The target is a cell wall hydrolase SleB domain-containing protein from Paenibacillus, possibly represented here by a single domain. Its binding site is a mostly helical surface with adjoining loops, where nonpolar side chains lie among polar and charged ones.

Target sequence: MTLRERLWMLGYKDSQLKKALLAFQRDFHTSKSKALSKLTLLRLRKLTNGNMKLNLLSRIIHSESNGEPYRGMVAVGAVVLNRLKSHQFPNSLTAVITQPLAFTVVQNGRFWLEPTLLSYKAAKEAFSGTDPTGNCLFFFNPDLSSSRWILRLRPKLRIGRHVFA

Starting minibinder, 83 residues: DESEREKWERFMAFMARFSRLWNRAEGDESRQRRAIRYAREGLPNFENRFLKRVENFLRVLLREGPSDLIREALREVRRLRRR

Structure prediction before any mutation:
């Protein structure tokens, strides 16, 4: 990935590459001077080398697992990844999390709050293959759900406030 | 033609960067103004349905703390949605 492509990903679209880099440097505070710094280039690479799948999964975990134990956070991540592997669901993470009615947080704006380091840790653990649910495709809070369909699912296990099926 | 997946990925990249800039501002007004400028420059490039989600996120931010900058951004998103 070129520097121009990395800057484009972050919304720095100036046709002059140096101007775009200096705008990035100013906004992310990677130099005390106006001269382009090596730290600016390192920070740009770190911010754009990020696994997009890891970021998306950490955001789902963070927004869906507020107040849940860590094992429950990993479990939510595992369910999302199990959907990605299943023929019942789309074959990309972006499509899985943007399915209509799949995740209210994507629609109501909470998905875009910055995830915690704990949420990133849980996402990494789920990506490593840890699945506390044993291949479940659904999770819900039975005390908050009004869906008759999901409430009729046979629960496999409960972690925190979530039931997994 | 840009696919539905590509439209969503472009929007997600934009929102993730806006959210990060705003969060890293840590309440500093100068940094907050830069985050808002970034958002405002990108807003015209998105379809109404994506602007609805920007509006919803701005409302989330207002519930976490009052901000005249977010109120101004919210008014601009609403104006763009009516175009």
């Amino acid at each position: 990935m070129t520097l121009r492509e990395r800057l484009w990903m972050l919304g720095y679209k100036d046709s002059q590459l140096k101007k775009a880099l200096l705008a990035f440097q100013r906004d992310f505070h990677t130099s005390k001077s106006k001269a382009l710094s090596k730290l600016t280039l390192l920070r740009l690479r770190k911010l754009t080398n990020g696994n997009m799948k890891l970021n998306l999964l950490s955001r789902i975990i963070h927004s869906e697992s507020n107040g849940e134990p860590y094992r429950g956070m990993v479990a939510v991540g595992a369910v999302v990844l199990n959907r990605l592997k299943s023929h019942q669901f789309p074959n990309s993470l972006t499509a899985v999390i943007t399915q209509p009615l799949a995740f209210t947080v994507v629609q109501n704006g909470r998905f875009w709050l910055e995830p915690t380091l704990l949420s990133y840790k849980a996402a990494k653990e789920a990506f490593s293959g840890t699945d506390p649910t044993g291949n479940c495709l659904f999770f819900f809070n039975p005390d908050l759900s009004s869906s008759r369909w999901i409430l009729r699912l046979r629960p496999k296990l409960r972690i925190g406030r979530h039931v997994f099926a | 033609d840009e696919s539905e997946r590509e439209k969503w990925e472009r929007f997600m990249a934009f929102m993730a960067r806006f959210s990060r800039l705003w969060n890293r501002a840590e309440g500093d007004e100068s940094r907050q103004r830069r985050a808002i400028r970034y958002a405002r420059e990108g807003l015209p490039n998105f379809e109404n349905r994506f602007l609805k989600r920007v509006e919803n996120f701005l409302r989330v931010l207002l519930r976490e703390g009052p901000s005249d900058l977010i109120r101004e951004a919210l008014r601009e998103v609403r104006r763009l949605r009516r175009r």

Helix 1 of the binder runs past target residues L56, T94, T98, W112 and E114, while helix 3 faces the stretch from Q107 to L113. All structures and changes in binding described here are computational predictions, not experimental observations. Each step makes one substitution in the running best and is judged against it.

The first step, M15I in helix 1, is predicted to be neutral. Methionine rests against target W112, and isoleucine does the same. Either the flexible or the branched nonpolar side chain seems able to supply this contact. The starting design remains the running best.

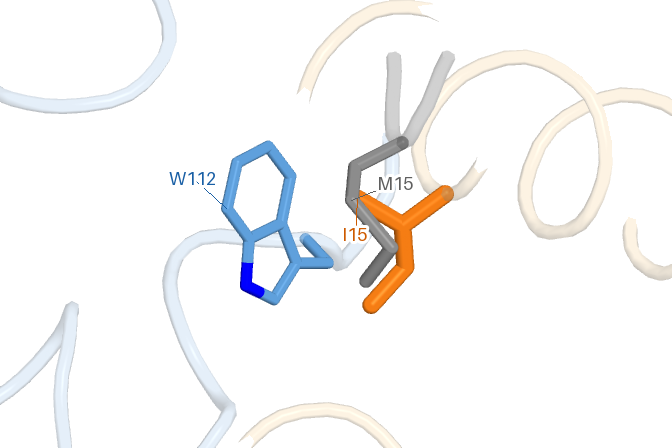
M15I beside target W112, with the old side chain in gray, the new one in orange and the target residue in blue. Here and below, any dashes link polar atoms that lie close in one sampled model; the description keeps to bonds found in a majority of the models.

R53I, in helix 3, is predicted to boost binding greatly. Arginine forms a hydrogen bond with target Q107. Isoleucine gives up that bond but stays against Q107 and also meets target W112. A compact hydrocarbon group next to the tryptophan ring is probably worth more than a hydrogen bond for which water competes. The substitution is carried forward.

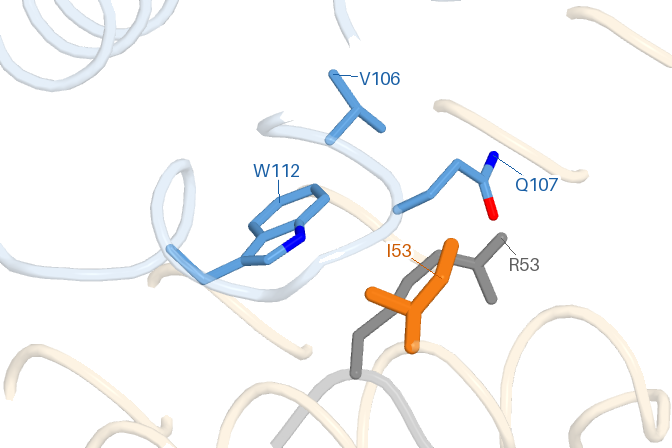
R53I with target V106, Q107 and W112.

With F11D in helix 1, the modelled interaction gets much weaker. In the running best, phenylalanine lies against target W112. The aspartate variant cannot be placed reliably on the target, so its contacts are unknown. A likely cause of the decline is that a short, charged group, costly to strip of water, replaces a broad nonpolar ring.

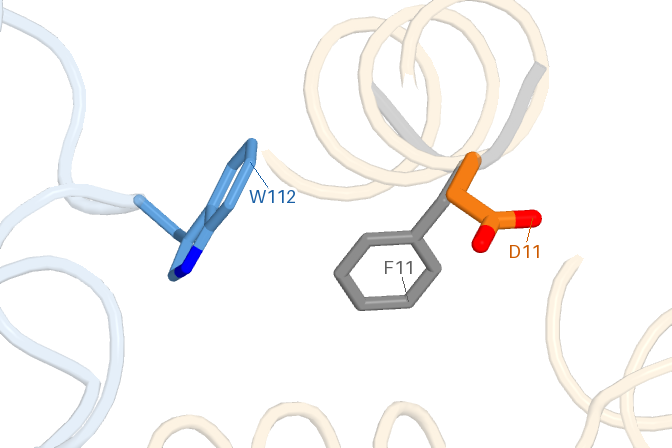
F11D near target W112, with the variant laid onto the earlier design's pose.

F11W, at the same position, is predicted to diminish binding. Tryptophan preserves the contact with target W112, but other contacts disappear: binder M12 leaves target T94, binder I53 leaves W112, and binder R20 loses its backbone hydrogen bond to target E114. The larger ring may be accommodated only at the expense of its surroundings, and F11 stays.

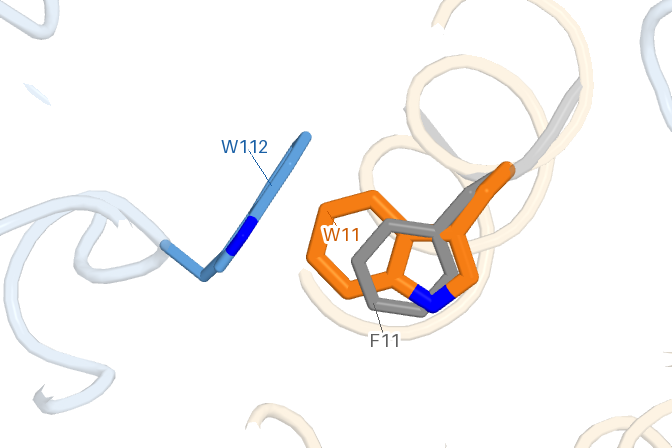
F11W and target W112, with the old binder laid onto the new pose.

In helix 3, V60T is predicted to be harmful. Valine touches target G109 and L113, whereas threonine retains only L113. The two side chains have nearly the same shape, with a hydroxyl in place of a methyl, which suggests that polarity is unwelcome against this target loop.

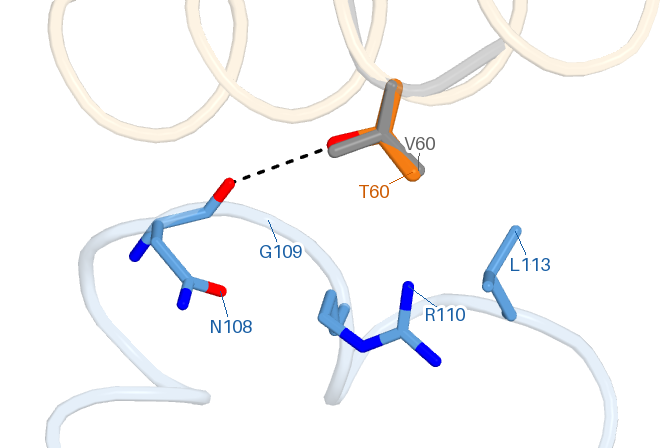
V60T with target N108, G109, R110 and L113, the old binder superimposed on the new pose.

M12F, in helix 1, leaves the modelled interaction about as strong as before. Methionine sits among target L56, T94 and W112, and phenylalanine keeps these partners while extending to T98. The ring evidently fits, but its wider reach brings no predicted advantage, and the running best is unchanged.

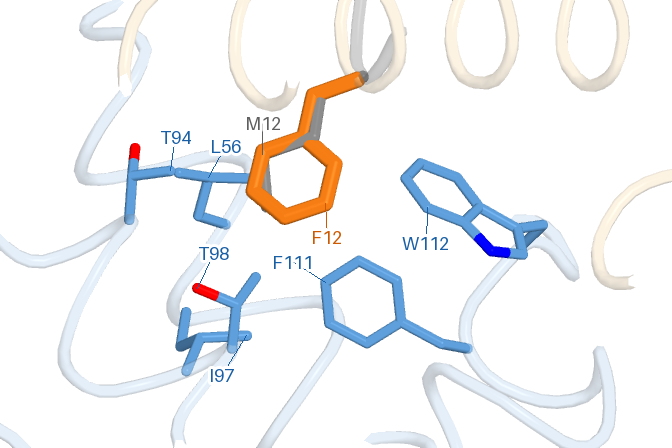
M12F among target L56, T94, T98 and W112, the old binder superimposed on the new pose.

The substitution F11I is predicted to be strongly deleterious. Where phenylalanine reaches target W112, isoleucine finds no lasting contact with the target. The binder shifts, and although its M12 now meets target T98, this does not compensate. Taken with the aspartate and tryptophan variants, the result suggests that position 11 needs the size and flat shape of a phenyl ring as well as its nonpolar character.

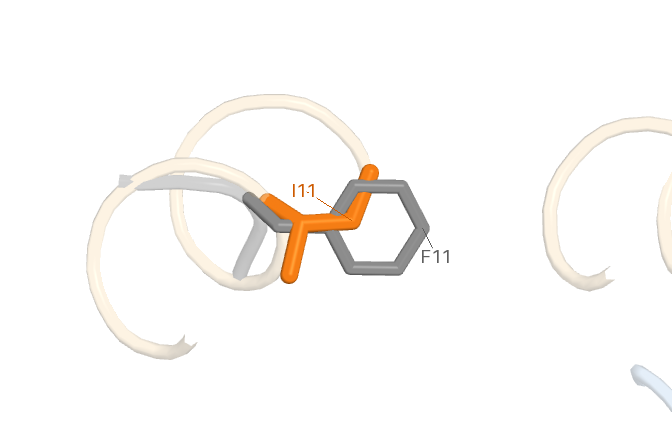
F11I with the old binder laid onto the new pose and no target residue near enough to draw.

V60Y is predicted to diminish binding sharply. Tyrosine keeps valine's contact with target L113 but exchanges G109 for R110, and elsewhere binder W8 gains a contact with target W112. Because glycine has no side chain, a small group can approach its backbone closely. The bulky phenol probably cannot reproduce that fit, and valine is retained.

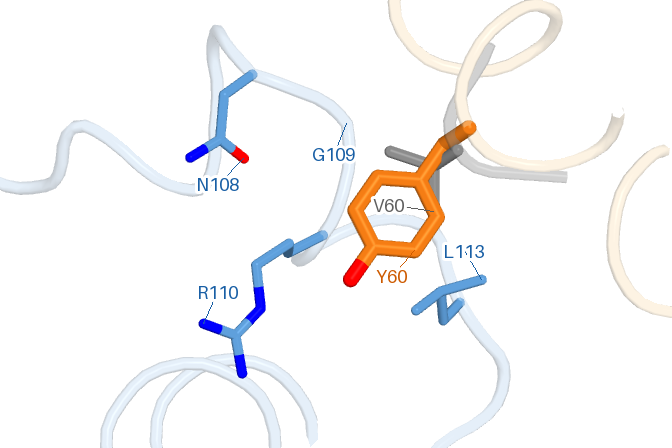
V60Y beside target N108, G109, R110 and L113.

R20F, in helix 1, is predicted to be harmless, though no improvement. The backbone hydrogen bond to target E114 survives the change of side chain, and the new ring reaches the target's own W8. Meanwhile the binder moves, and its E9 loses a hydrogen bond to target T94. Gain and loss may roughly cancel, and the substitution is not kept.

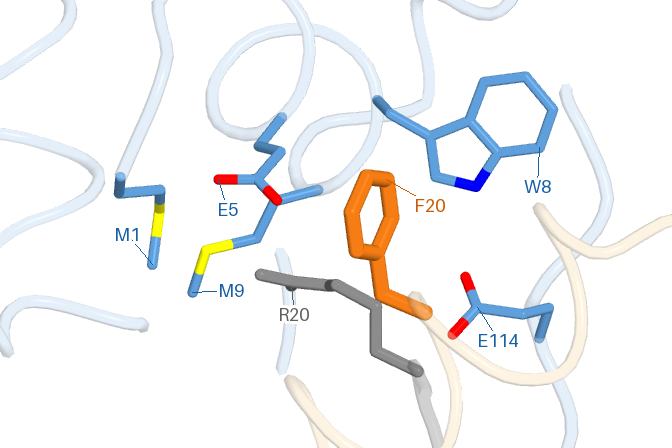
R20F with target M1, E5, W8, M9 and E114.

The modelled interaction gets stronger with M12I. Isoleucine keeps methionine's contacts with target L56 and W112 and drops the one with T94, so the contacts alone do not explain the gain. A compact, branched side chain may fit this spot more snugly than either flexible methionine or flat phenylalanine. This design, carrying M12I/R53I, becomes the running best.

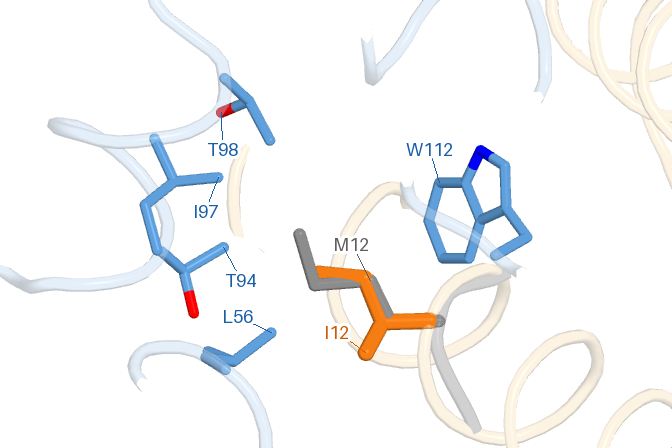
M12I among target L56, T94, I97, T98 and W112.

V60D is predicted to be very harmful. In place of valine's fit against target G109 and L113, aspartate only grazes N108, G109 and R110. The binder shifts, and both S19 and R20 in its helix 1 lose their hydrogen bonds to target E114. Nearby target R110 apparently does not repay the cost of bringing a negative charge here. Threonine, tyrosine and aspartate together point to a preference for a small, wholly nonpolar side chain.

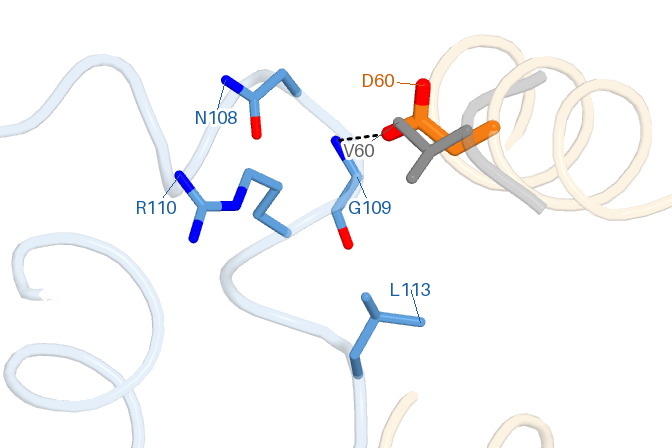
V60D next to target N108, G109, R110 and L113.

A16F, in helix 1, is predicted to be beneficial. Alanine makes only glancing contact with target N55, R59 and E114. Phenylalanine settles against target M52, N55, L56, R59, F111 and W112. The ring plausibly fills space that a methyl group leaves empty, covering aliphatic and aromatic surface beside binder I12. It joins the running best, now M12I/A16F/R53I.

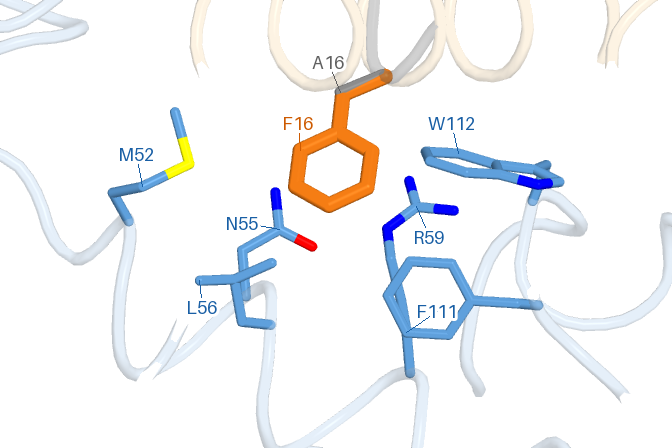
A16F with target M52, N55, L56, R59, F111 and W112, the old binder laid onto the new pose.

E6D is predicted to be neutral. Neither glutamate nor the shorter aspartate makes a persistent contact with the target from this early position in helix 1. With the charge also conserved, there is little reason to expect a difference, and E6 is kept.

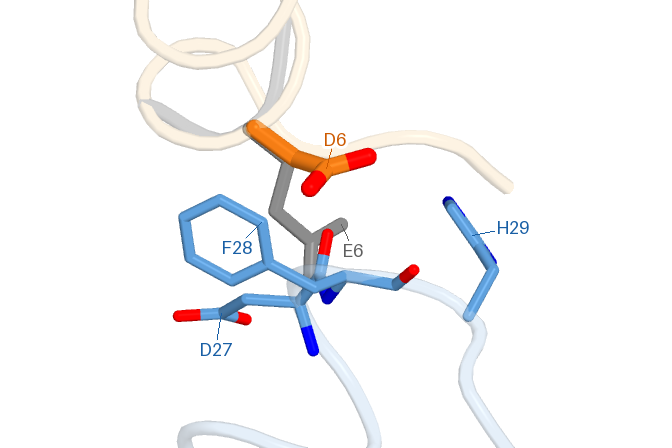
E6D with target D27, F28 and H29, the old binder superimposed on the new pose.

Predicted binding is essentially unchanged by S3N. The position lies in a loop near the binder's amino terminus, where neither serine nor asparagine engages the target consistently. Exchanging small polar groups there presumably leaves the interface undisturbed, and the running best stands.

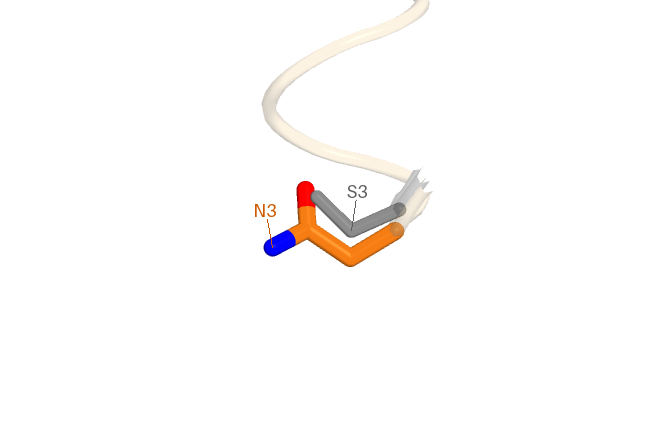
S3N with the old binder laid onto the new pose and no target residue close enough to show.

N23R, in helix 1, is predicted to be neither helpful nor harmful. Asparagine lies against target E114, and so does arginine. Opposite charges might be expected to pair, but no salt bridge appears in the model, perhaps because water competes for both groups. Asparagine is retained.

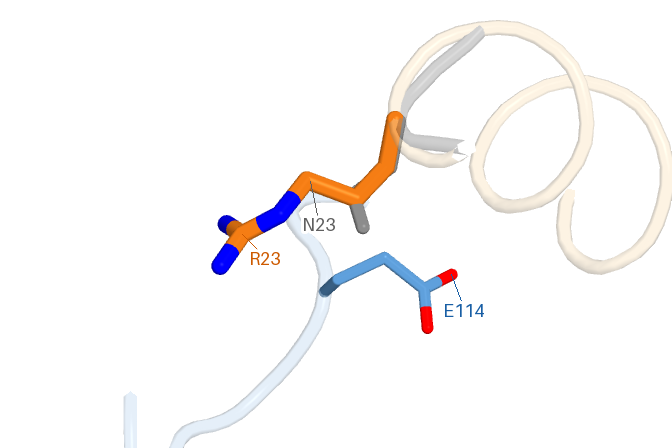
N23R beside target E114, the old binder superimposed on the new pose.

The best design overall carries M12I/A16F/R53I. It is predicted to bind far more strongly than the starting design, and its interface is modelled with confidence.

Final sequence: DESEREKWERFIAFMFRFSRLWNRAEGDESRQRRAIRYAREGLPNFENRFLKIVENFLRVLLREGPSDLIREALREVRRLRRR

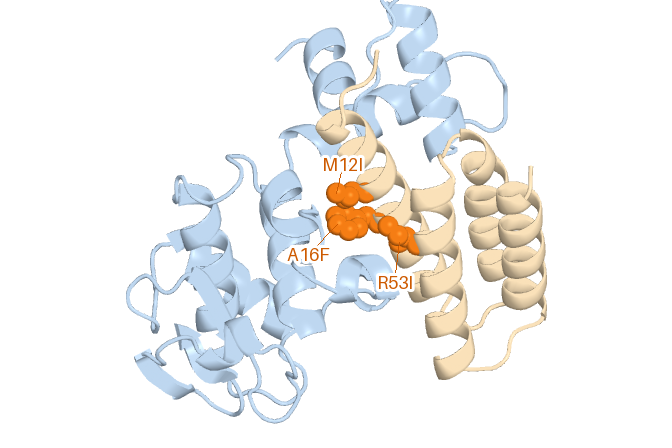
The whole final complex, with the target in pale blue, the binder in pale orange and the side chains that differ from the start as orange spheres.

The predictions favor a binder that surrounds target W112 with well-fitted nonpolar side chains, supplied here by F11, I12, M15 and F16 in helix 1 and by I53 and F57 in helix 3. Among the residues tried, phenylalanine does best at binder positions 11 and 16, the latter reaching the target patch around M52, L56 and F111. Isoleucine does best at 12 and 53, and position 15 accepts methionine or isoleucine. Position 60 favors small, nonpolar valine against target G109 and L113.

Hydrogen bonds border this core. Binder S19 bonds to target E114 and the W112 backbone, binder R20 makes a backbone bond to E114, and binder N56 bonds to the backbone of target Q107. The roles of S19, N56 and F57 rest on the modelled structure alone, since none is substituted.

The predictions argue against aspartate, isoleucine or the larger tryptophan at binder position 11, and against polar, charged or bulky groups at 60. The substitutions tried at 3, 6, 20 and 23 make little difference. Reaching additional target residues does not by itself improve predicted binding, which appears to depend more on how well each side chain's shape and polarity suit its place.